# Designing a minibinder against a bacterial molybdopterin-guanine dinucleotide biosynthesis adapter protein

The target is the bacterial molybdopterin-guanine dinucleotide biosynthesis adapter protein.

Target sequence: MIPIVSIVGKSNSGKTTLIENLIPNLKEMGYKVGTIKHDAHKFDIDHEGKDTWRMTKSGANTVVIASMEKMAMIKNIDCEKNLDEIAEWLFTDVDIIITEGYKSMDKPKIEVIRFDNPITTTDNNLIALVNNFVDENSFQSPEGFDNIKLFRFKDVEKIADFIVQRFLCKDS

Starting binder sequence: SREELIEEIKRELMARGIKSEEIARQFAKGIVNAIDDGNFNERFPILLARVLKAEFGVDQAEIEEMLRELLERVRRAQ

Computed backbone of the complex, before any changes:
């Protein structure tokens, strides 16, 4: 089963930026990365007037566009799918899946925190905090505590290594 | 009352070793946001106290006790 790790935090905490920095680090270490973004509200990714948009508008429940280099699917669903269903269904070619959001799902969580948006993950799924608020006169922090690692936002290489050691490497 | 609580928590954080008024105020806002969002529960004092110790060198036990007392106040007001 492909490991799933969720990056969580309040809006504008830096979740997307952290994921953007993690992907190249993990790829450089030899791992293929999948991503899933949770949007709790309606979203539109297709553009009005595109052939695929017209097919969906006409009532197609699933529309796929494919070429030699990529493919995409737009699927109307009746209820939110859980992460394991999405992973099994769509991710056959990656070593790890990183999600943006999905705080309510039962997956290991790395939470990005800021001064004014501190810790929101208080269950046993929290494995690390990434501190996006220290920019001056910071005390050099110890490693972590009680099975929860502490990182600064700039420690992307260390965060990537932590993910690899925890989920992708049995003997390291 | 929200602003009054923020100022109170800021002062308590500063008394316990957070040197910057602006940083203390921002954490105070964050704590009040956690109260408002329902995220200020039994685990919050422990986790935040450890973060503050790690980043600012404050006494973890003093911060944790402060936050637990605040948690009790919040629960009695509900």
């Amino acid at each position: 089963m492909i490991p799933i790790v969720s990056i969580v935090g309040k809006s504008n905490s830096g979740k997307t930026t952290l994921i953007e920095n993690l992907i190249p680090n993990l790829k450089e270490m030899g791992y293929k990365v999948g991503t899933i973004k949770h949007d709790a509200h309606k979203f539109d990714i297709d553009h009005e007037g595109k052939d695929t948009w017209r097919m969906t508008k006409s009532g197609a429940n699933t529309v796929v566009i494919a070429s030699m280099e990529k493919m995409a699917m737009i699927k109307n669903i009746d209820c939110e799918k859980n992460l394991d269903e999405i992973a099994e269904w769509l991710f056959t070619d990656v070593d790890i899946i990183i999600t943006e959001g999905y705080k309510s799902m039962d997956k290991p969580k790395i939470e990005v925190i800021r001064f004014d948006n501190p810790i929101t993950t208080t269950d046993n799924n929290l494995i690390a905090l990434v501190n996006n608020f220290v920019d001056e006169n910071s005390f050099q922090s110890p490693e972590g505590f009680d099975n929860i690692k502490l990182f600064r936002f700039k420690d992307v290489e260390k965060i990537a290594d932590f993910i690899v050691q925890r989920f992708l490497c049995k003997d390291s | 009352s929200r602003e009054e609580l923020i100022e109170e928590i800021k002062r308590e954080l500063m008394a316990r070793g957070i040197k910057s008024e602006e940083i203390a105020r921002q954490f105070a806002k964050g704590i009040v946001n956690a109260i408002d969002d329902g995220n200020f529960n039994e685990r919050f004092p422990i986790l935040l106290a450890r973060v503050l110790k790690a980043e600012f060198g404050v006494d973890q036990a003093e911060i944790e006790e402060m936050l637990r007392e605040l948690l009790e106040r919040v629960r009695r007001a509900q």

All structures and effects on binding described here are inferred by computation, not observed in experiments.

1. The first candidate carries G30Y, R43S, F56I and G57M, which together are expected to reduce affinity. It has no reliably modelled pose, so only the old contacts offer clues. Binder G30 grazes the target loop from F115 to P118, where a tyrosine may not fit. Binder R43 hydrogen-bonds to the backbone of target T122 and D123, probably beyond a serine's reach, and binder F56 rests against target F133. The starting design remains the current lead.

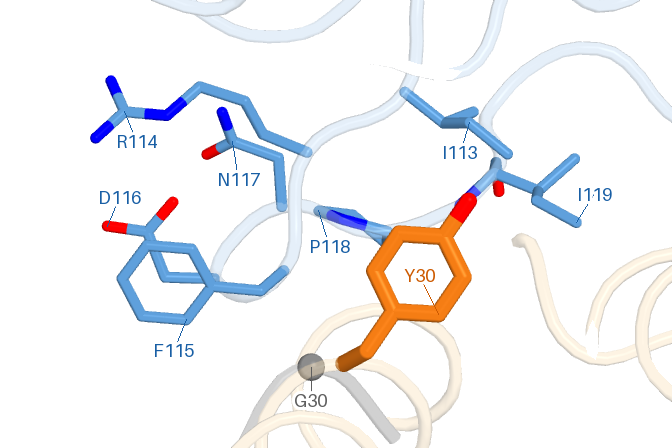
G30Y beside target residues I113 to I119, with the old side chain in gray, the new one in orange and the target's residues in blue. These views use one predicted model apiece and draw its polar contacts as dashes; only those that persist from model to model count as bonds in the text.

2. With D37N and N39H, predicted affinity is essentially unchanged. Neutralizing binder D37 removes its salt bridge to target K10, while histidine at binder position 39 lies against target T120 as the asparagine did. The salt bridge therefore seems to contribute little. Neither mutation is kept.

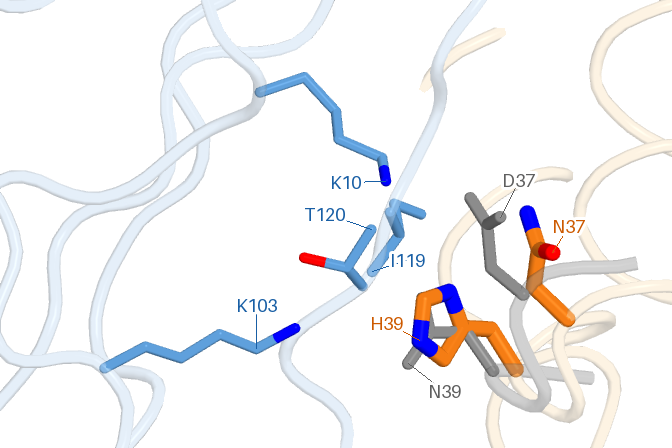
N39H and D37N with target K10, K103, I119 and T120.

3. The pair F27W and R50W is expected to enhance affinity greatly. Binder W27 keeps the contact with target F115 and adds P118. Where binder R50 met only target F145, W50 lies against Q140, S141, P142, I148, K149 and L150 and hydrogen-bonds to the Q140 backbone. Tryptophan plausibly suits this site because its broad ring covers nonpolar surface while its NH donates a hydrogen bond. Other contacts shift too: binder R43 picks up target F145, and the salt bridge to target K10 disappears. Neither mutation can be credited alone, and both pass into the new lead.

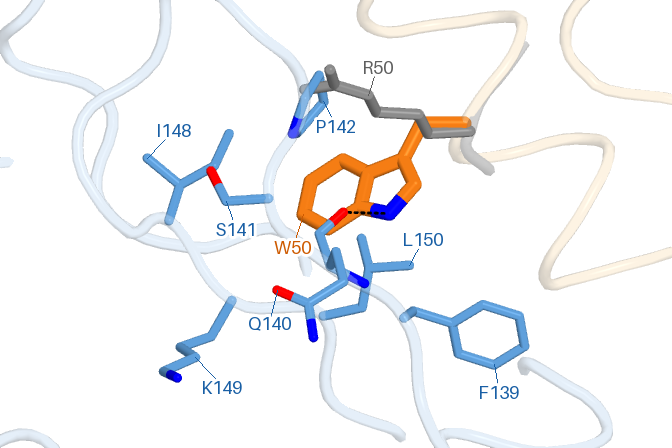
R50W among target F139 to P142 and I148 to L150, with the old binder superimposed on the new pose.

4. Q26K with I46E is expected to reduce affinity sharply. Binder K26 still touches target F115 and adds D116. Binder E46 sits against target P142 and F145, as the isoleucine did, but a carboxylate is costly to desolvate beside these nonpolar rings, making it the likelier culprit. Binder F44 also loses its contacts with target P118 and I119. The current lead stands.

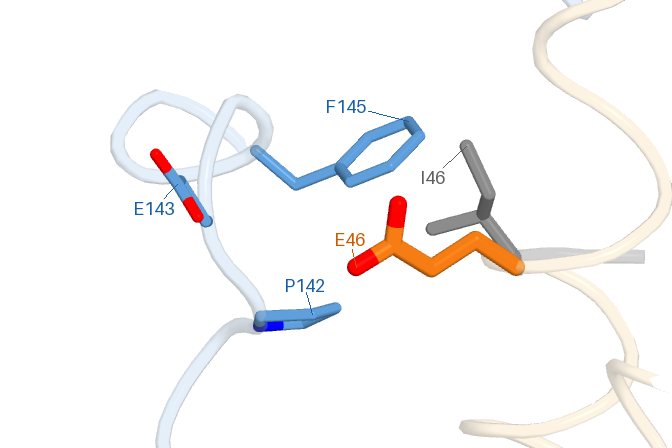
I46E next to target P142, E143 and F145.

5. This candidate combines D37Y, R43M, I46Y and A54W, and a large drop in affinity is expected. Its placement on the target is uncertain. In the current lead, the small binder A54 fits against target F133 and F139, so tryptophan may crowd that site. Methionine also cannot reproduce the hydrogen bonds from binder R43 to target N124 and the T122 backbone. All four mutations are discarded.

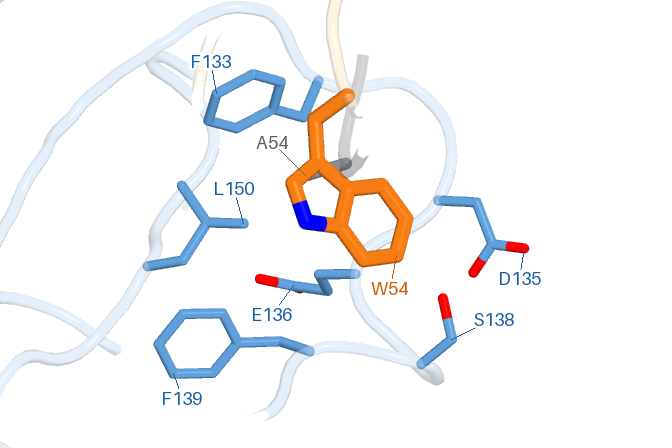
A54W with target F133, D135, E136, S138, F139 and L150.

6. Together, D37S and V51I are expected to reduce affinity. Binder D37 only brushes target N117, and serine makes no lasting contact. Binder I51 keeps the valine's partners, target I113 and F133, and adds I119 and L129. Meanwhile binder F44 loses target P118, and binder L48 loses target I119. The extra carbon may disturb neighboring packing, so more contacts at one position need not improve the whole interface. The current lead is retained.

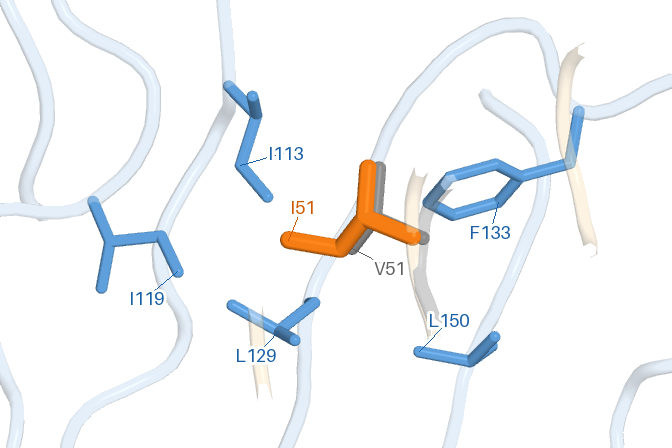
V51I amid target I113, I119, L129, F133 and L150.

7. For R43A, F44W, L47V and L48Q, the expectation is much lower affinity, and no dependable pose emerges. In the current lead, binder F44 and L48 cover target P118 and I119, while binder L47 meets target I119, T122, L126 and F145. Enlarging one member of this hydrophobic cluster, shortening another and making the third polar probably spoils its fit. Alanine also removes the hydrogen-bonding side chain of binder R43. The candidate is set aside.

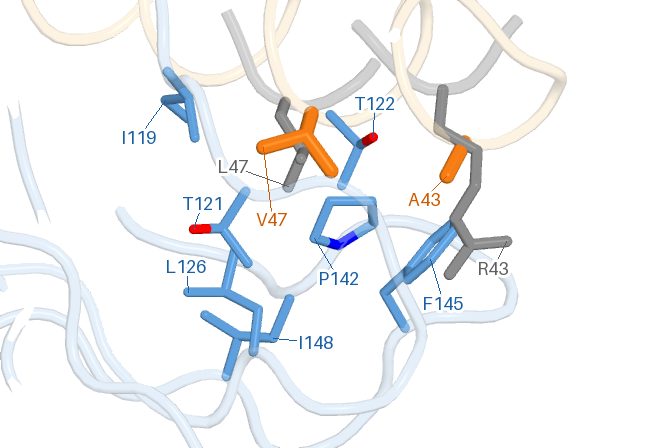
L47V and R43A near target I119, T122, L126, F145 and I148.

8. I23D and W27M are expected to reduce affinity substantially. Binder D23 gains a contact that the isoleucine lacked, but it brings a charge against the nonpolar target F115. Binder M27 keeps target F115 and loses P118, which binder F44 also releases. A flexible methionine seems a poor substitute for a broad ring here. The salt bridge from binder D37 to target K10 returns without rescuing the candidate, and the current lead stays.

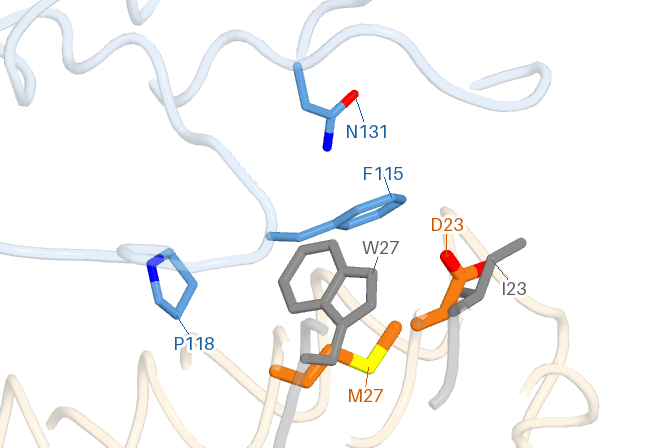
W27M and I23D with target F115, P118 and N131.

9. Introducing L47I and W50Y is expected to lower affinity steeply. Binder I47 retains target I119 and T122 but trades L126 and F145 for I148. Binder Y50 touches only target P142 and F145, giving up the Q140 backbone hydrogen bond and the packing along I148 to L150. Both mutations preserve chemical class, which suggests that exact size and shape matter here. Neither is carried forward.

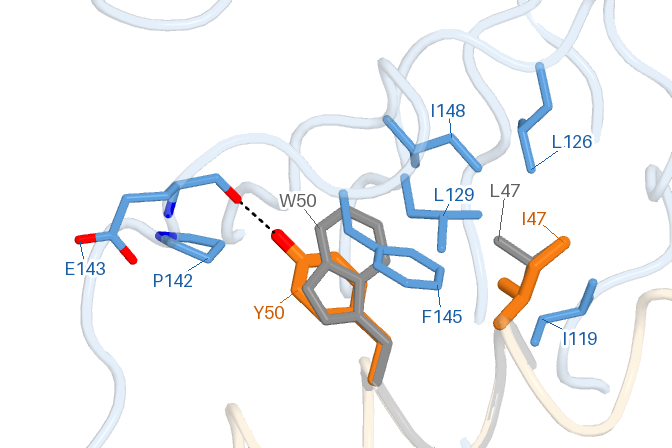
W50Y and L47I near target I119, L126, P142, F145 and I148, with the old binder superimposed on the new pose.

10. The mutations Q26L, G30K, R43M and W50T are expected to reduce affinity greatly, and the binder cannot be placed with confidence. Threonine is probably too small to span the target surface that binder W50 covers, including P142, I148 and L150. Lysine at binder position 30 may also crowd the target loop from F115 to P118, as proposed for tyrosine in candidate 1. The current lead is unchanged.

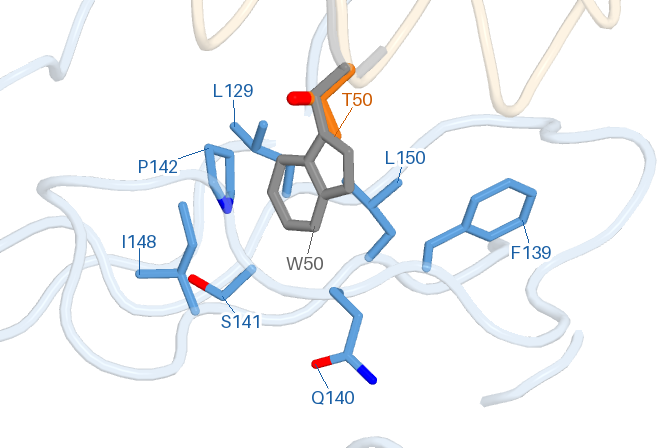
W50T with target F139 to P142, I148 and L150, with the variant superimposed on the earlier design's pose.

11. V51L plus A54I brings a large expected loss of affinity, with no trustworthy pose to show new contacts. In the current lead, binder V51 meets target I113 and F133, and binder A54 meets target F133 and F139. Both replacements are still hydrophobic but larger, so limited room is a reasonable explanation. Both are dropped.

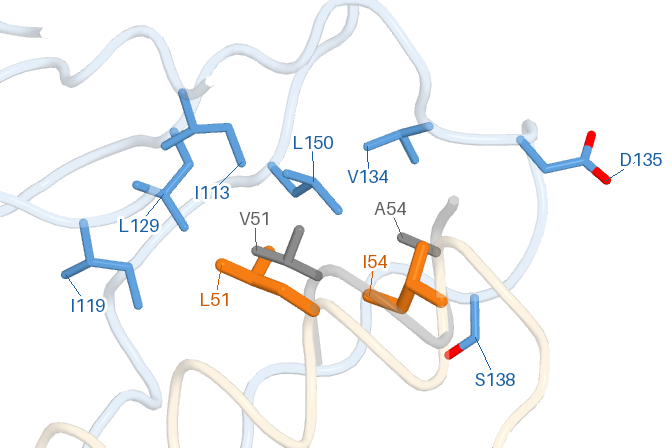
A54I and V51L near target I113, I119, L129, V134, D135 and L150.

12. With N41L and L47V, affinity is expected to fall markedly. Binder N41 hydrogen-bonds to target T122, whereas leucine finds no stable partner. The shorter binder V47 keeps target I119 and F145 but no longer reaches T122 or L126. Binder R43 lets go of target T122 as well, and a new backbone hydrogen bond between binder A54 and target D135 apparently cannot offset these losses. The current lead holds.

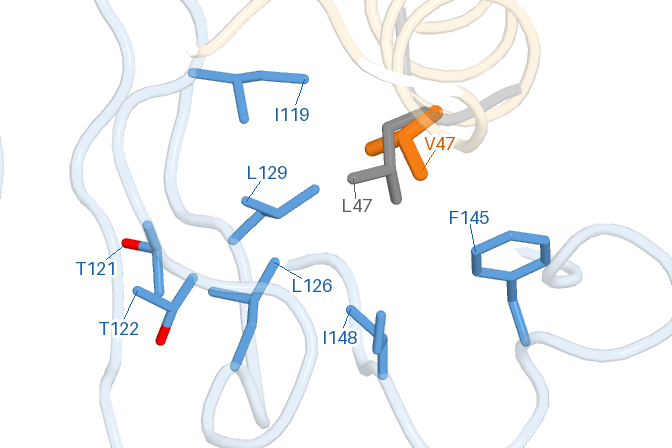
L47V among target I119, T122, L126, F145 and I148.

13. I46L and A54L are expected to reduce affinity severely, leaving the pose unresolved. Leucine changes the branching of binder residue 46, which lies against target P142 and F145 in the current lead. At binder position 54 it adds bulk beside target F133 and F139, echoing the suspected crowding in candidates 5 and 11. Neither mutation is adopted.

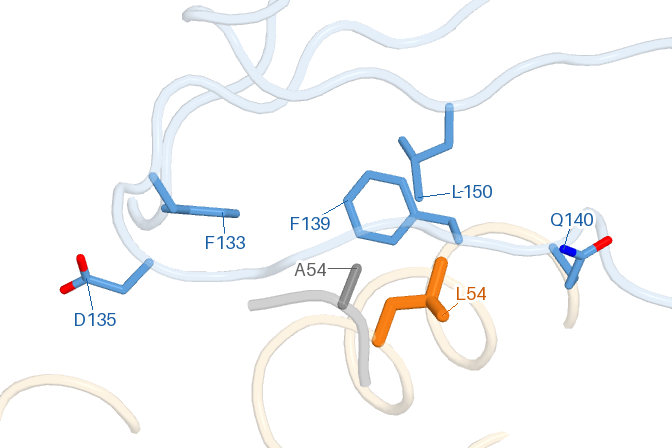
A54L with target F133, D135, F139, Q140 and L150.

14. Combining D37L, N39D, I46N and A54L gives much weaker predicted binding, again without a reliable pose. Binder residue 39, previously against target T120, becomes charged, and binder residue 46, previously against target P142 and F145, becomes polar. Enlarging binder A54 is once more a suspect, although it has always come with other mutations. The current lead remains in place.

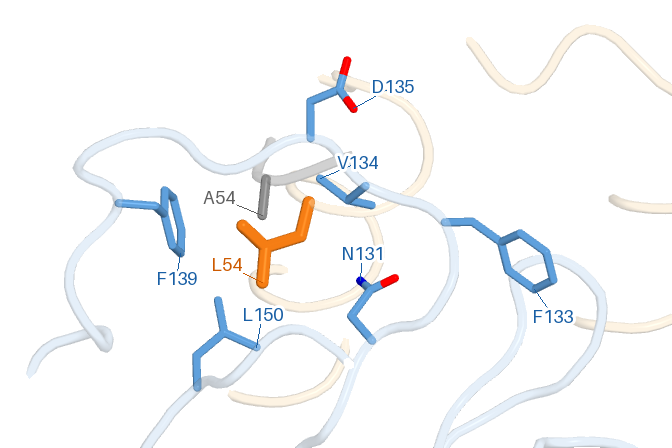
A54L beside target N131, F133, V134, D135, F139 and L150.

15. Q26K, K29R, P45A and E65R are together expected to enhance affinity. Binder K26 rests on target F115 as the glutamine did, and binder R29 now grazes target D116. Binder positions 45 and 65 make no persistent target contact before or after. Elsewhere, binder L47 exchanges target T122 for I148, binder N39 leaves target T120, and binder N41 loses its hydrogen bond to target T122. These contacts do not clearly explain the gain. Positive charge near target D116 may help, as may replacing a proline within a helix. The presence of Q26K here also supports I46E as the main problem in candidate 4. All four mutations are kept.

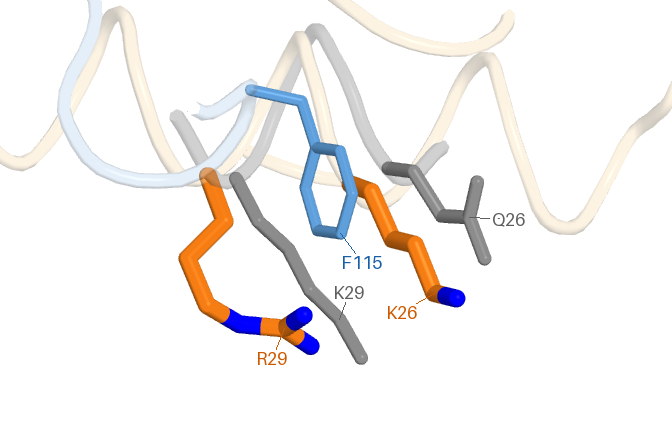
Q26K and K29R with target F115.

The best design overall is candidate 15, which differs from the start by Q26K, F27W, K29R, P45A, R50W and E65R. Its interface is modelled with confidence, and its predicted affinity is far higher than that of the starting binder.

Final binder sequence: SREELIEEIKRELMARGIKSEEIARKWARGIVNAIDDGNFNERFAILLAWVLKAEFGVDQAEIERMLRELLERVRRAQ

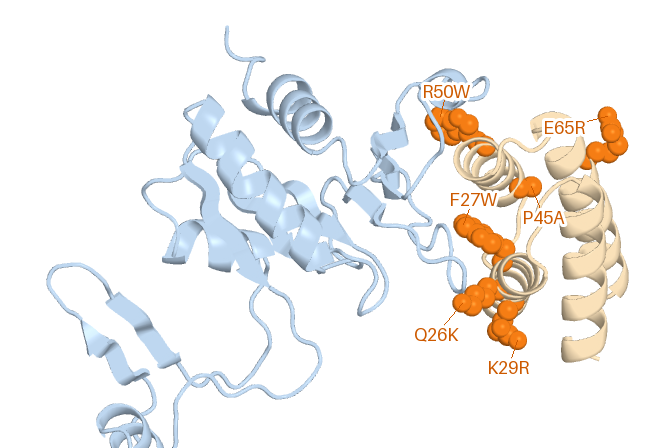
The whole final complex, with the target in pale blue, the binder in pale orange and the side chains that differ from the start as orange spheres.

Against this target, the predictions favor tryptophans at binder positions 27 and 50, which arrive together in the largest gain. In the final design, binder W27 covers target I113, F115 and P118. Binder W50 lies against target F139 to P142, I148 and L150 and hydrogen-bonds to the target backbone. The favored supporting residues are closely fitted and hydrophobic: binder F44 and L48 on target P118 and I119, binder I46 on target P142 and F145, and binder L47 on target I119, F145 and I148. Binder N33 and R43 add hydrogen bonds to the target's loop backbone, and binder E55 adds one to target N131, while the salt bridge to target K10 appears dispensable.

The predictions also favor keeping binder G30, V51 and A54 at their present small size. They disfavor a charged or polar residue at binder position 46, isoleucine or valine at 47, loss of the arginine at 43, and smaller replacements for either tryptophan. Because every candidate changes several residues at once, each of these preferences is an inference from combined mutations.